# Nanobody design review: a hydrogenase maturation protease

The target was a hydrogenase maturation protease from the Parcubacteria group.

Target sequence: MDILVFGNTVYEPDSLPLKVLPDLRRQLPGNRFLTLDPNEEWDISGDLIVIDTVINLSEPTIFKSLNAFQTSPRCSTHDFDALAQLRLLDKLGRIGRVTVIGLPPQMSEAAASDFIATVLAEL

Starting nanobody, numbered sequentially along its chain: QVQLQESGGGLVQPGGSLRLSCAASGSGSRIYVMGWYRQAPGKQREQVATIPATGRIDYADSVKGRFTISRDNAKNTVYLQMNSLKPEDTAVYYCNAKSYRPGEPATSSWGQGTQVTVSS

Folding the sequences together gives this model.
Amino acid sequence: MDILVFGNTVYEPDSLPLKVLPDLRRQLPGNRFLTLDPNEEWDISGDLIVIDTVINLSEPTIFKSLNAFQTSPRCSTHDFDALAQLRLLDKLGRIGRVTVIGLPPQMSEAAASDFIATVLAEL
Amino acid sequence: QVQLQESGGGLVQPGGSLRLSCAASGSGSRIYVMGWYRQAPGKQREQVATIPATGRIDYADSVKGRFTISRDNAKNTVYLQMNSLKPEDTAVYYCNAKSYRPGEPATSSWGQGTQVTVSS
Repeated sequence: MDILVFGNTVYEPDSLPLKVLPDLRRQLPGNRFLTLDPNEEWDISGDLIVIDTVINLSEPTIFKSLNAFQTSPRCSTHDFDALAQLRLLDKLGRIGRVTVIGLPPQMSEAAASDFIATVLAEL
Repeated sequence: QVQLQESGGGLVQPGGSLRLSCAASGSGSRIYVMGWYRQAPGKQREQVATIPATGRIDYADSVKGRFTISRDNAKNTVYLQMNSLKPEDTAVYYCNAKSYRPGEPATSSWGQGTQVTVSS
């Protein structure tokens, strides 16, 4: 299963998923963690996991679909181009079930790593 | 909601040992971190030790080398082995669990606490 790690190192509130990525790769070497450029054609298919910062969250939250993630009144993200790419792939039938691991931006790196690792072990 | 049942507190002499237990129950939630916290009279609650489902165990500096946290996944129970106890370890010890359900924000649950008193 491919795991998409969204984030922007220039905009600090969006940087948490990228900051924990090295630790996740070390803890979970059997998983494929991807940081894809939205301006490139993505070669992904099937069920996906997305790790993203959600600026209106106070606690980490798992969304079972892109639609649940997009329609939540408490959720906002600056990864608009990446989300647009995923919506296109979904409409084209190229991807399946999307699970979004939403992180509050003020969550510590250790706490985020622990949460993500536990969730991934259960999927 | 996760429910927590603590046991094992009591009165012990300095240098003694106690073992605390915390059993977690409740369906539908997945626990990702359990831990022990303590609160002495007139002080704020402080972390003692945490054990994630995966990842690194963490200890407060004041208890490193004396306390050991462990987990029995089959019983959904976490333990705190407290050795070389000192009077400053006197406190109410609380079990904590952090858990999630898909579609809901993660939550914390607390036990009612168990008193540990270290006195001669």

All structures and binding effects here were computed rather than measured, and only experiments could confirm them.

## The loops facing target Asp114 and Ile62

The first candidate, R56K/A106S, was predicted to impair binding relative to the starting design. Binder Ala106 had rested against target Pro60 and shared a backbone hydrogen bond with it, while binder Arg56 only grazed target Asp114. The altered nanobody could not be placed reliably, leaving the cause unclear.

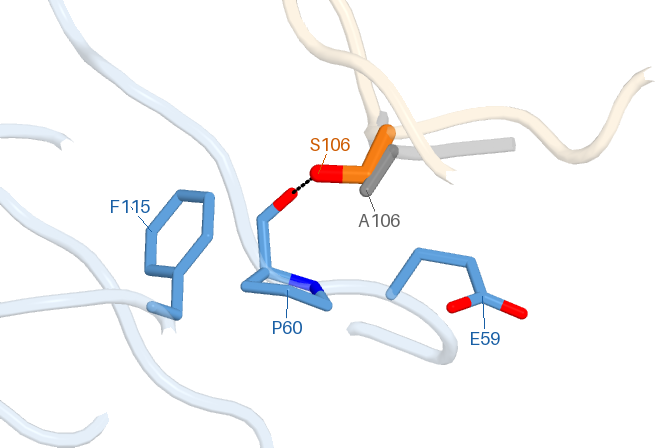
A106S is shown near target Glu59, Pro60 and Phe115, with the old side chain gray, the new one orange and target residues blue. Only one of the repeated predictions is pictured each time, with dashes for its possible hydrogen bonds; the text goes by what most predictions agree on, which may be fewer bonds.

V33R/G103E was predicted to improve binding and became the running best. Where valine had hardly reached target Asp114, binder Arg33 formed a salt bridge with it and also met target Ala111. Binder Glu103 kept glycine's backbone hydrogen bond to target Ile62, lay against Phe63 and Lys64, and hydrogen-bonded to the Lys64 backbone. Binder Tyr32 also gained contact with Asp114. Both longer side chains found polar partners, so either could have supplied the benefit.

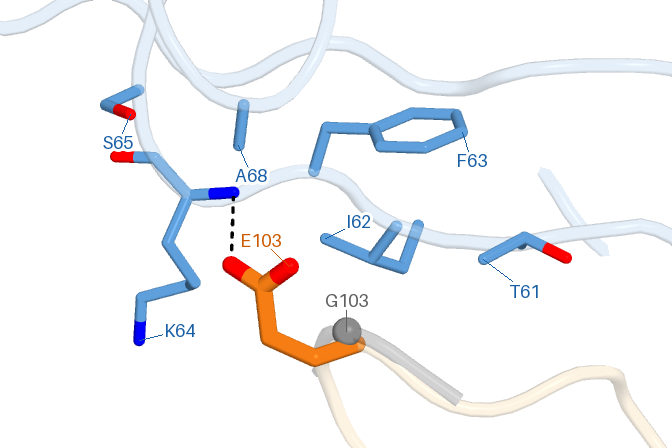
G103E is shown with target Ile62, Phe63 and Lys64.

P52A/E104V, added next, was predicted to improve binding and was carried forward. Binder Ala52 touched target Asp114 as proline had, and binder position 104 stayed at the margin of target Pro60 and Thr61, so the direct contacts explained little. Elsewhere, binder Arg56 gained a salt bridge to Asp114, a possible source of the improvement, while binder Arg33 lost target Ala111.

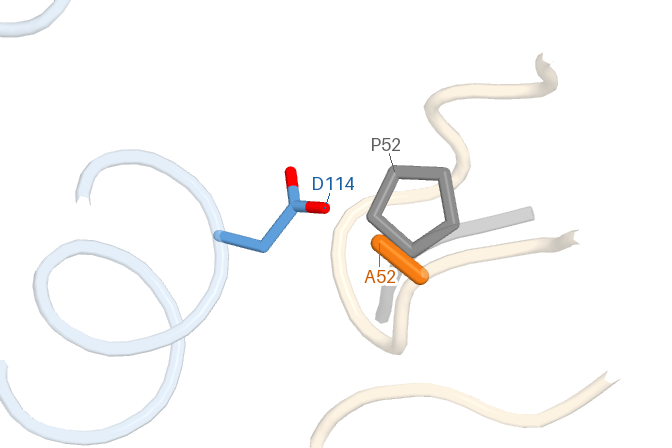
P52A is shown beside target Asp114.

T54I/R56Y was predicted to impair binding severely. Binder Thr54 had made only glancing contacts, whereas binder Arg56 had lain against target Ala110 and paired with Asp114. Tyrosine cannot supply that positive charge, but without a dependable model of the new complex this explanation remained tentative.

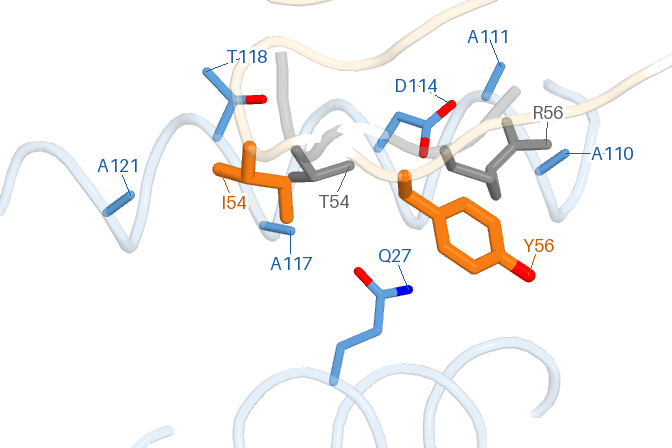
T54I/R56Y is shown among target Gln27, Ala110, Asp114 and Ala117.

## Along the target helix from Asp114 to Glu122

For I31S/Y32T, the prediction was greatly impaired binding. Binder Ile31 had only brushed target Thr118, but the ring of binder Tyr32 had covered target Phe115 and Thr118. Threonine was probably too small to replace it, although no trustworthy arrangement emerged to show this.

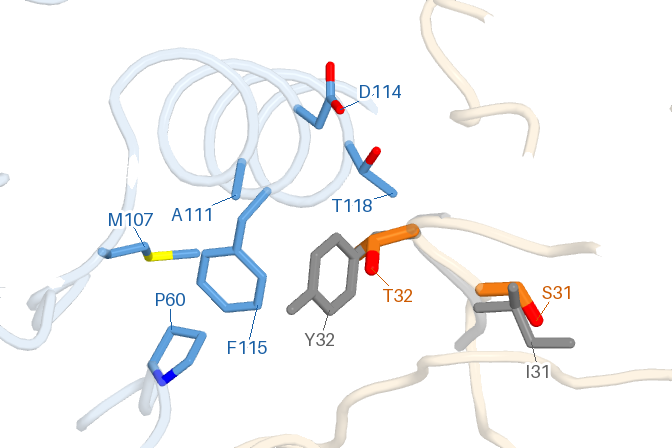
I31S/Y32T is shown with target Asp114, Phe115 and Thr118.

R30K/A53G was predicted to improve binding, making it the new running best. Binder Lys30 still touched target Glu122 but lacked arginine's salt bridge, and binder Gly53 gave up most of alanine's contact with target Thr118. These local losses did not explain the result. The nanobody may have settled better overall, since its Tyr32 gained target Met107 and its Arg33 regained target Ala111.

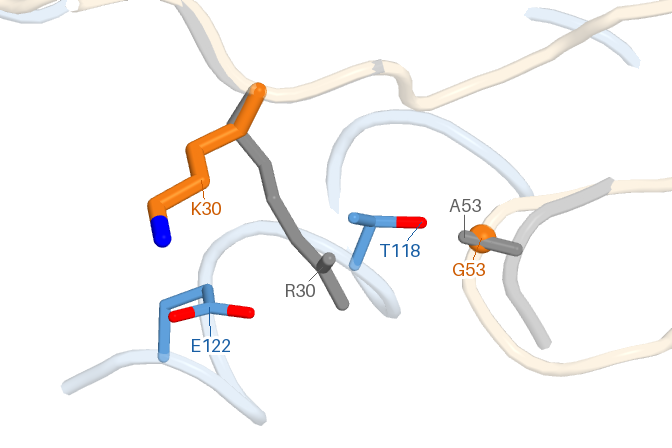
R30K/A53G is shown next to target Thr118 and Glu122.

T54N/P102F was predicted to impair binding sharply. Binder Asn54 kept target Ala117 and added a hydrogen bond to Gln27, while binder Phe102 kept target Lys64 and added Ile62 and Leu123. However, binder Tyr32 lost target Asp114 and binder Arg33 lost target Ala111. The gains at the edges may have come at the expense of the central fit.

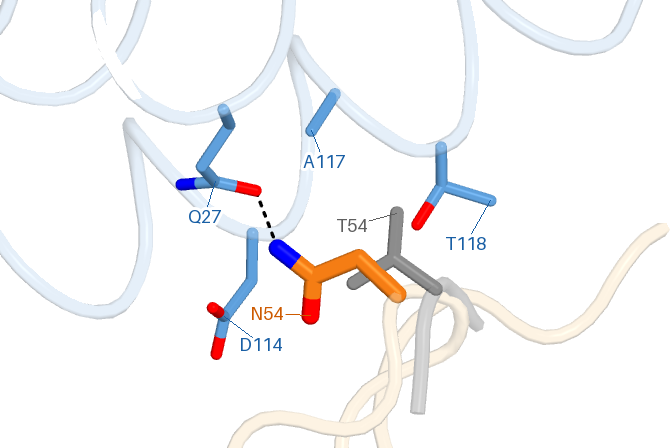
T54N is shown with target Gln27 and Ala117.

K30I/Y32I was predicted to impair binding by a wide margin. Binder Ile30 still met target Glu122, but binder Ile32 retained only target Phe115, where tyrosine had also spanned Met107, Asp114 and Thr118. Contacts with target Ala111 and Ala117 disappeared too. A new hydrogen bond from binder Thr54 to Asp114 and a salt bridge from binder Lys98 to target Glu59 apparently could not compensate, which again suggested a need for the broad ring.

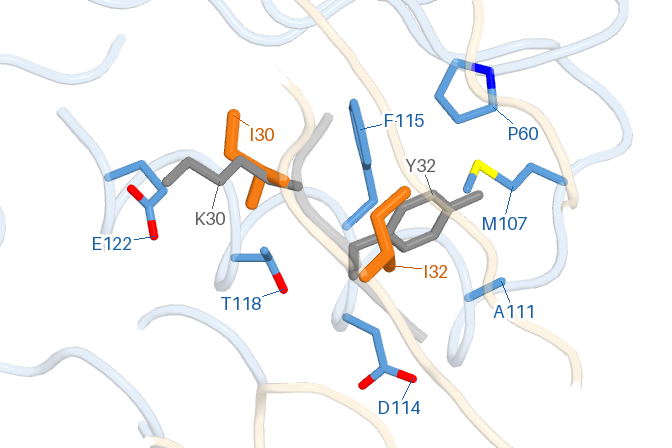
K30I/Y32I is shown with target Met107, Phe115, Thr118 and Glu122.

## The hydrophobic patch at target Phe115 and its flanks

With Y100S/P102D, binding was predicted to be heavily impaired. Binder Tyr100 had bridged the target's strand and helix through Ile62, Phe115 and Val119, of which serine reached only Phe115. Binder Asp102 and Arg56 gained salt bridges to target Lys64 and Asp23, respectively, but binder Tyr32 and Arg33 both lost contacts. Surface charge pairs compete with water and were probably a poor exchange for hydrophobic burial.

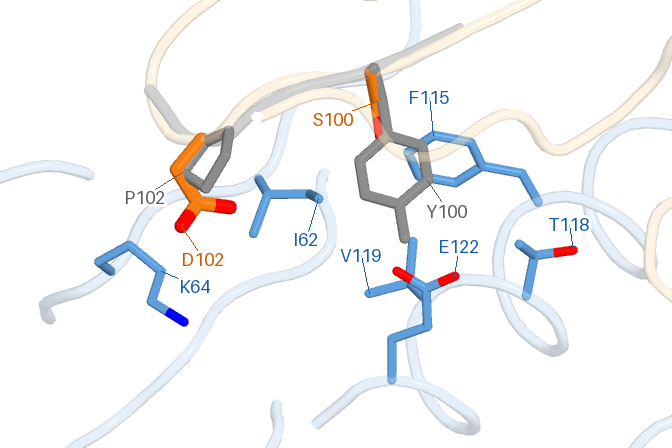
Y100S/P102D is shown with target Ile62, Lys64, Phe115 and Val119.

The candidate R33N/Y100M was predicted to impair binding. Binder Met100 preserved tyrosine's partners and added target Thr118, which binder Lys30 also reached. The short, neutral Asn33 of the binder lost target Ala111 and the salt bridge to Asp114, and binder Tyr32 slipped from target Met107 and Asp114. The contacts pointed toward position 33, though neither change was tested alone.

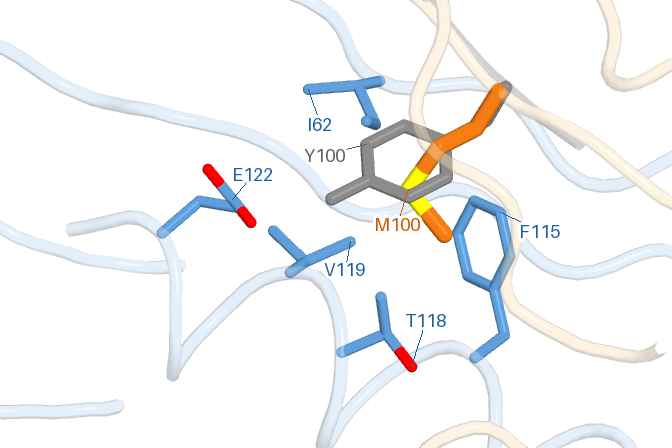
Y100M is shown against target Ile62, Phe115, Thr118 and Val119.

R33Q/T54G was predicted to impair binding strongly. Like asparagine, glutamine at binder position 33 lost target Ala111 and scarcely met Asp114, and binder Tyr32 shed the same contacts as before. Binder Gly54 also gave up target Ala117. A neutral amide therefore seemed a poor substitute for arginine's reach and charge.

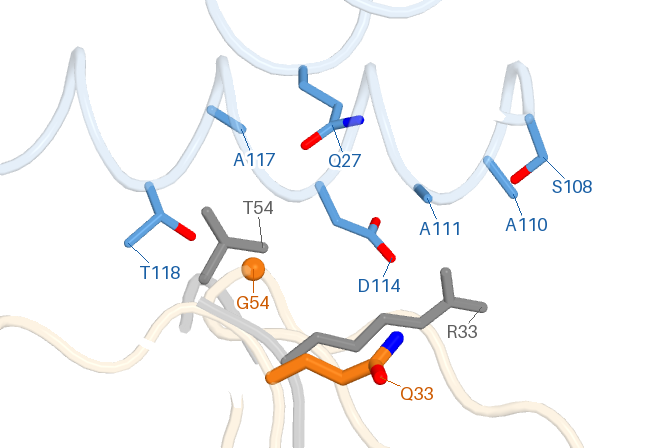
R33Q/T54G is shown near target Ala111, Asp114 and Ala117.

Impaired binding was predicted for P102Y/E103Y. Binder Tyr102 added target Ile62 to its Lys64 contact. Binder Tyr103 kept the backbone pairing with Ile62 and extended across target Phe63 and Lys64 to Ala68, but lost glutamate's hydrogen bond to the Lys64 backbone. That bond, or proline's restraint on the loop, may have mattered more than the extra aromatic surface.

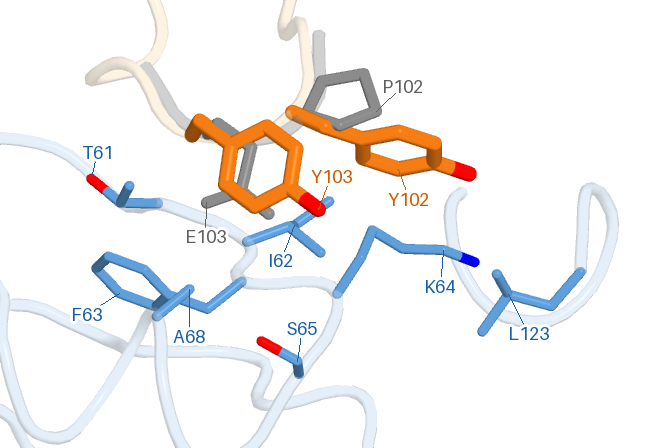
P102Y/E103Y is shown along target Ile62, Phe63, Lys64 and Ala68.

T54S/Y100L was predicted to impair binding greatly. Binder Leu100 touched target Phe115 and Thr118 but missed Ile62 and Val119, suggesting that hydrophobicity without tyrosine's reach was insufficient. Binder Ser54 lost target Ala117, and binder Tyr32 lost target Met107. New links from binder Arg56 to target Asp23 and Ser113, and from binder Lys30 to Thr118, did not rescue the candidate.

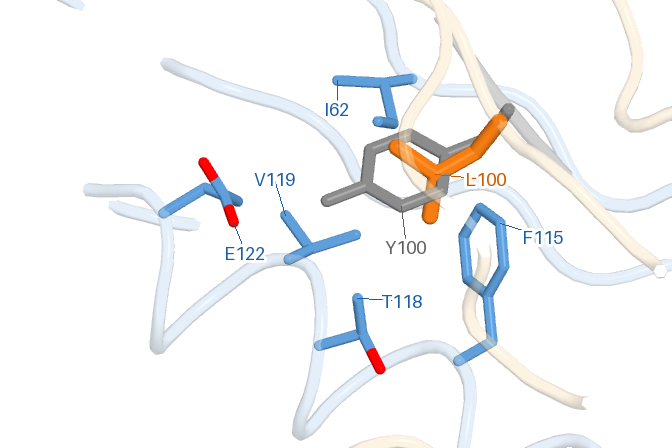
Y100L is shown with target Ile62, Phe115, Thr118 and Val119.

## The CDR2 and CDR3 edges of the interface

T54Q/P105H brought a large predicted impairment of binding. Binder Gln54 kept target Ala117 and added Thr118, while binder His105 leaned on target Glu59, which proline had only skimmed. The contacts did not account for the outcome, though removing proline might have loosened CDR3.

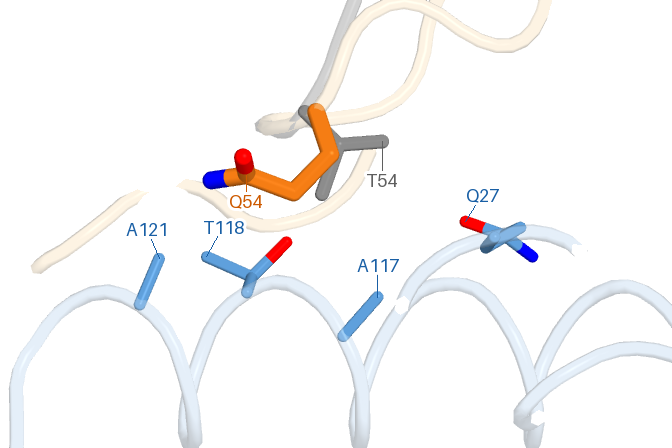
T54Q is shown beside target Ala117 and Thr118.

Y100M/P105W was predicted to impair binding severely. It replaced the binder's ring over target Ile62, Phe115 and Val119 and put a bulky residue at a position bordering target Pro60 and Thr61. No reliable complex was obtained. Because binder Met100 had fitted in an earlier candidate, suspicion fell on Trp105 or on the combination.

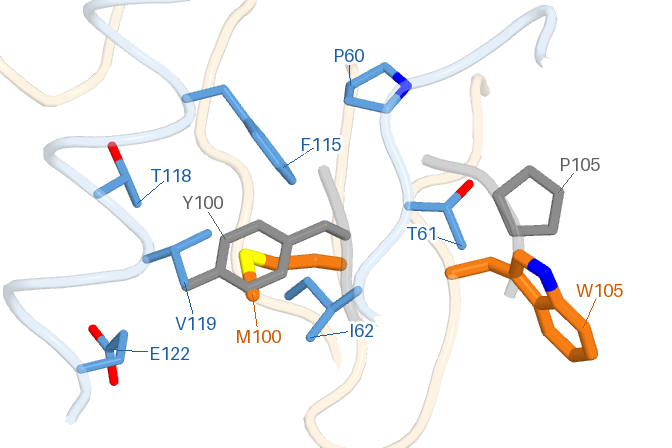
Y100M/P105W is shown with target Pro60, Thr61, Ile62 and Phe115.

G53S/R56K was predicted to impair binding. Binder Ser53 gained a hydrogen bond to target Thr118, which binder Lys30 now touched as well, but binder Lys56 paired with target Asp23 instead of Asp114. The cost may have come from that switch of partner or from losing glycine's backbone freedom.

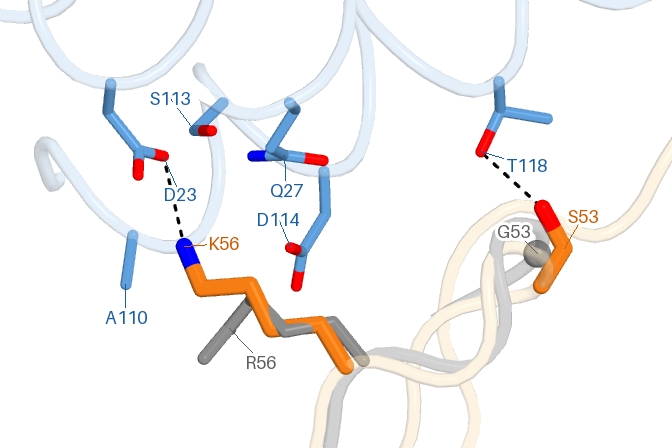
G53S/R56K is shown with target Asp23, Asp114 and Thr118.

## The interface as a whole

The best design overall carried R30K/V33R/P52A/A53G/G103E/E104V. It was predicted to bind far better than the starting nanobody, and its interface was modelled with confidence.

Final nanobody: QVQLQESGGGLVQPGGSLRLSCAASGSGSKIYRMGWYRQAPGKQREQVATIAGTGRIDYADSVKGRFTISRDNAKNTVYLQMNSLKPEDTAVYYCNAKSYRPEVPATSSWGQGTQVTVSS

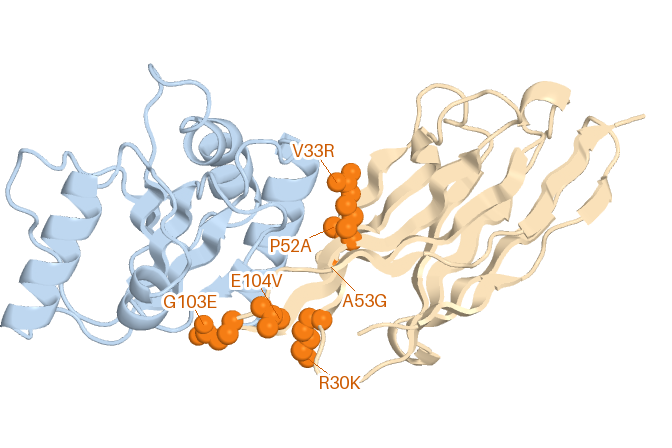
The whole final complex is shown with the target pale blue, the binder pale orange and the side chains that differ from the start as orange spheres.

The predictions favored tyrosines at binder positions 32 and 100, the first spread over target Met107, Asp114, Phe115 and Thr118, the second over Ile62, Phe115 and Val119. Beside them, they favored long, positive side chains, with binder Arg33 and Arg56 both paired to target Asp114. Small binder residues, Ala52, Gly53 and Thr54, suited the helix face, and binder Lys30 met target Glu122 without needing a salt bridge.

Along the target strand, the preferred CDR3 made backbone hydrogen bonds from its Glu103 to target Ile62 and from its Ala106 to target Pro60. The glutamate also engaged the backbone of target Lys64, and the loop kept its prolines at 102 and 105.

Because changes always came in pairs, these preferences for single positions remained inferences. With that limit, the predictions argued against shrinking either tyrosine, replacing either arginine, altering Thr54, or trading the CDR3 prolines for bulky rings. They favored preserving the aromatic cover on target Phe115 and the charge pairing at Asp114 over collecting extra contacts at the rim.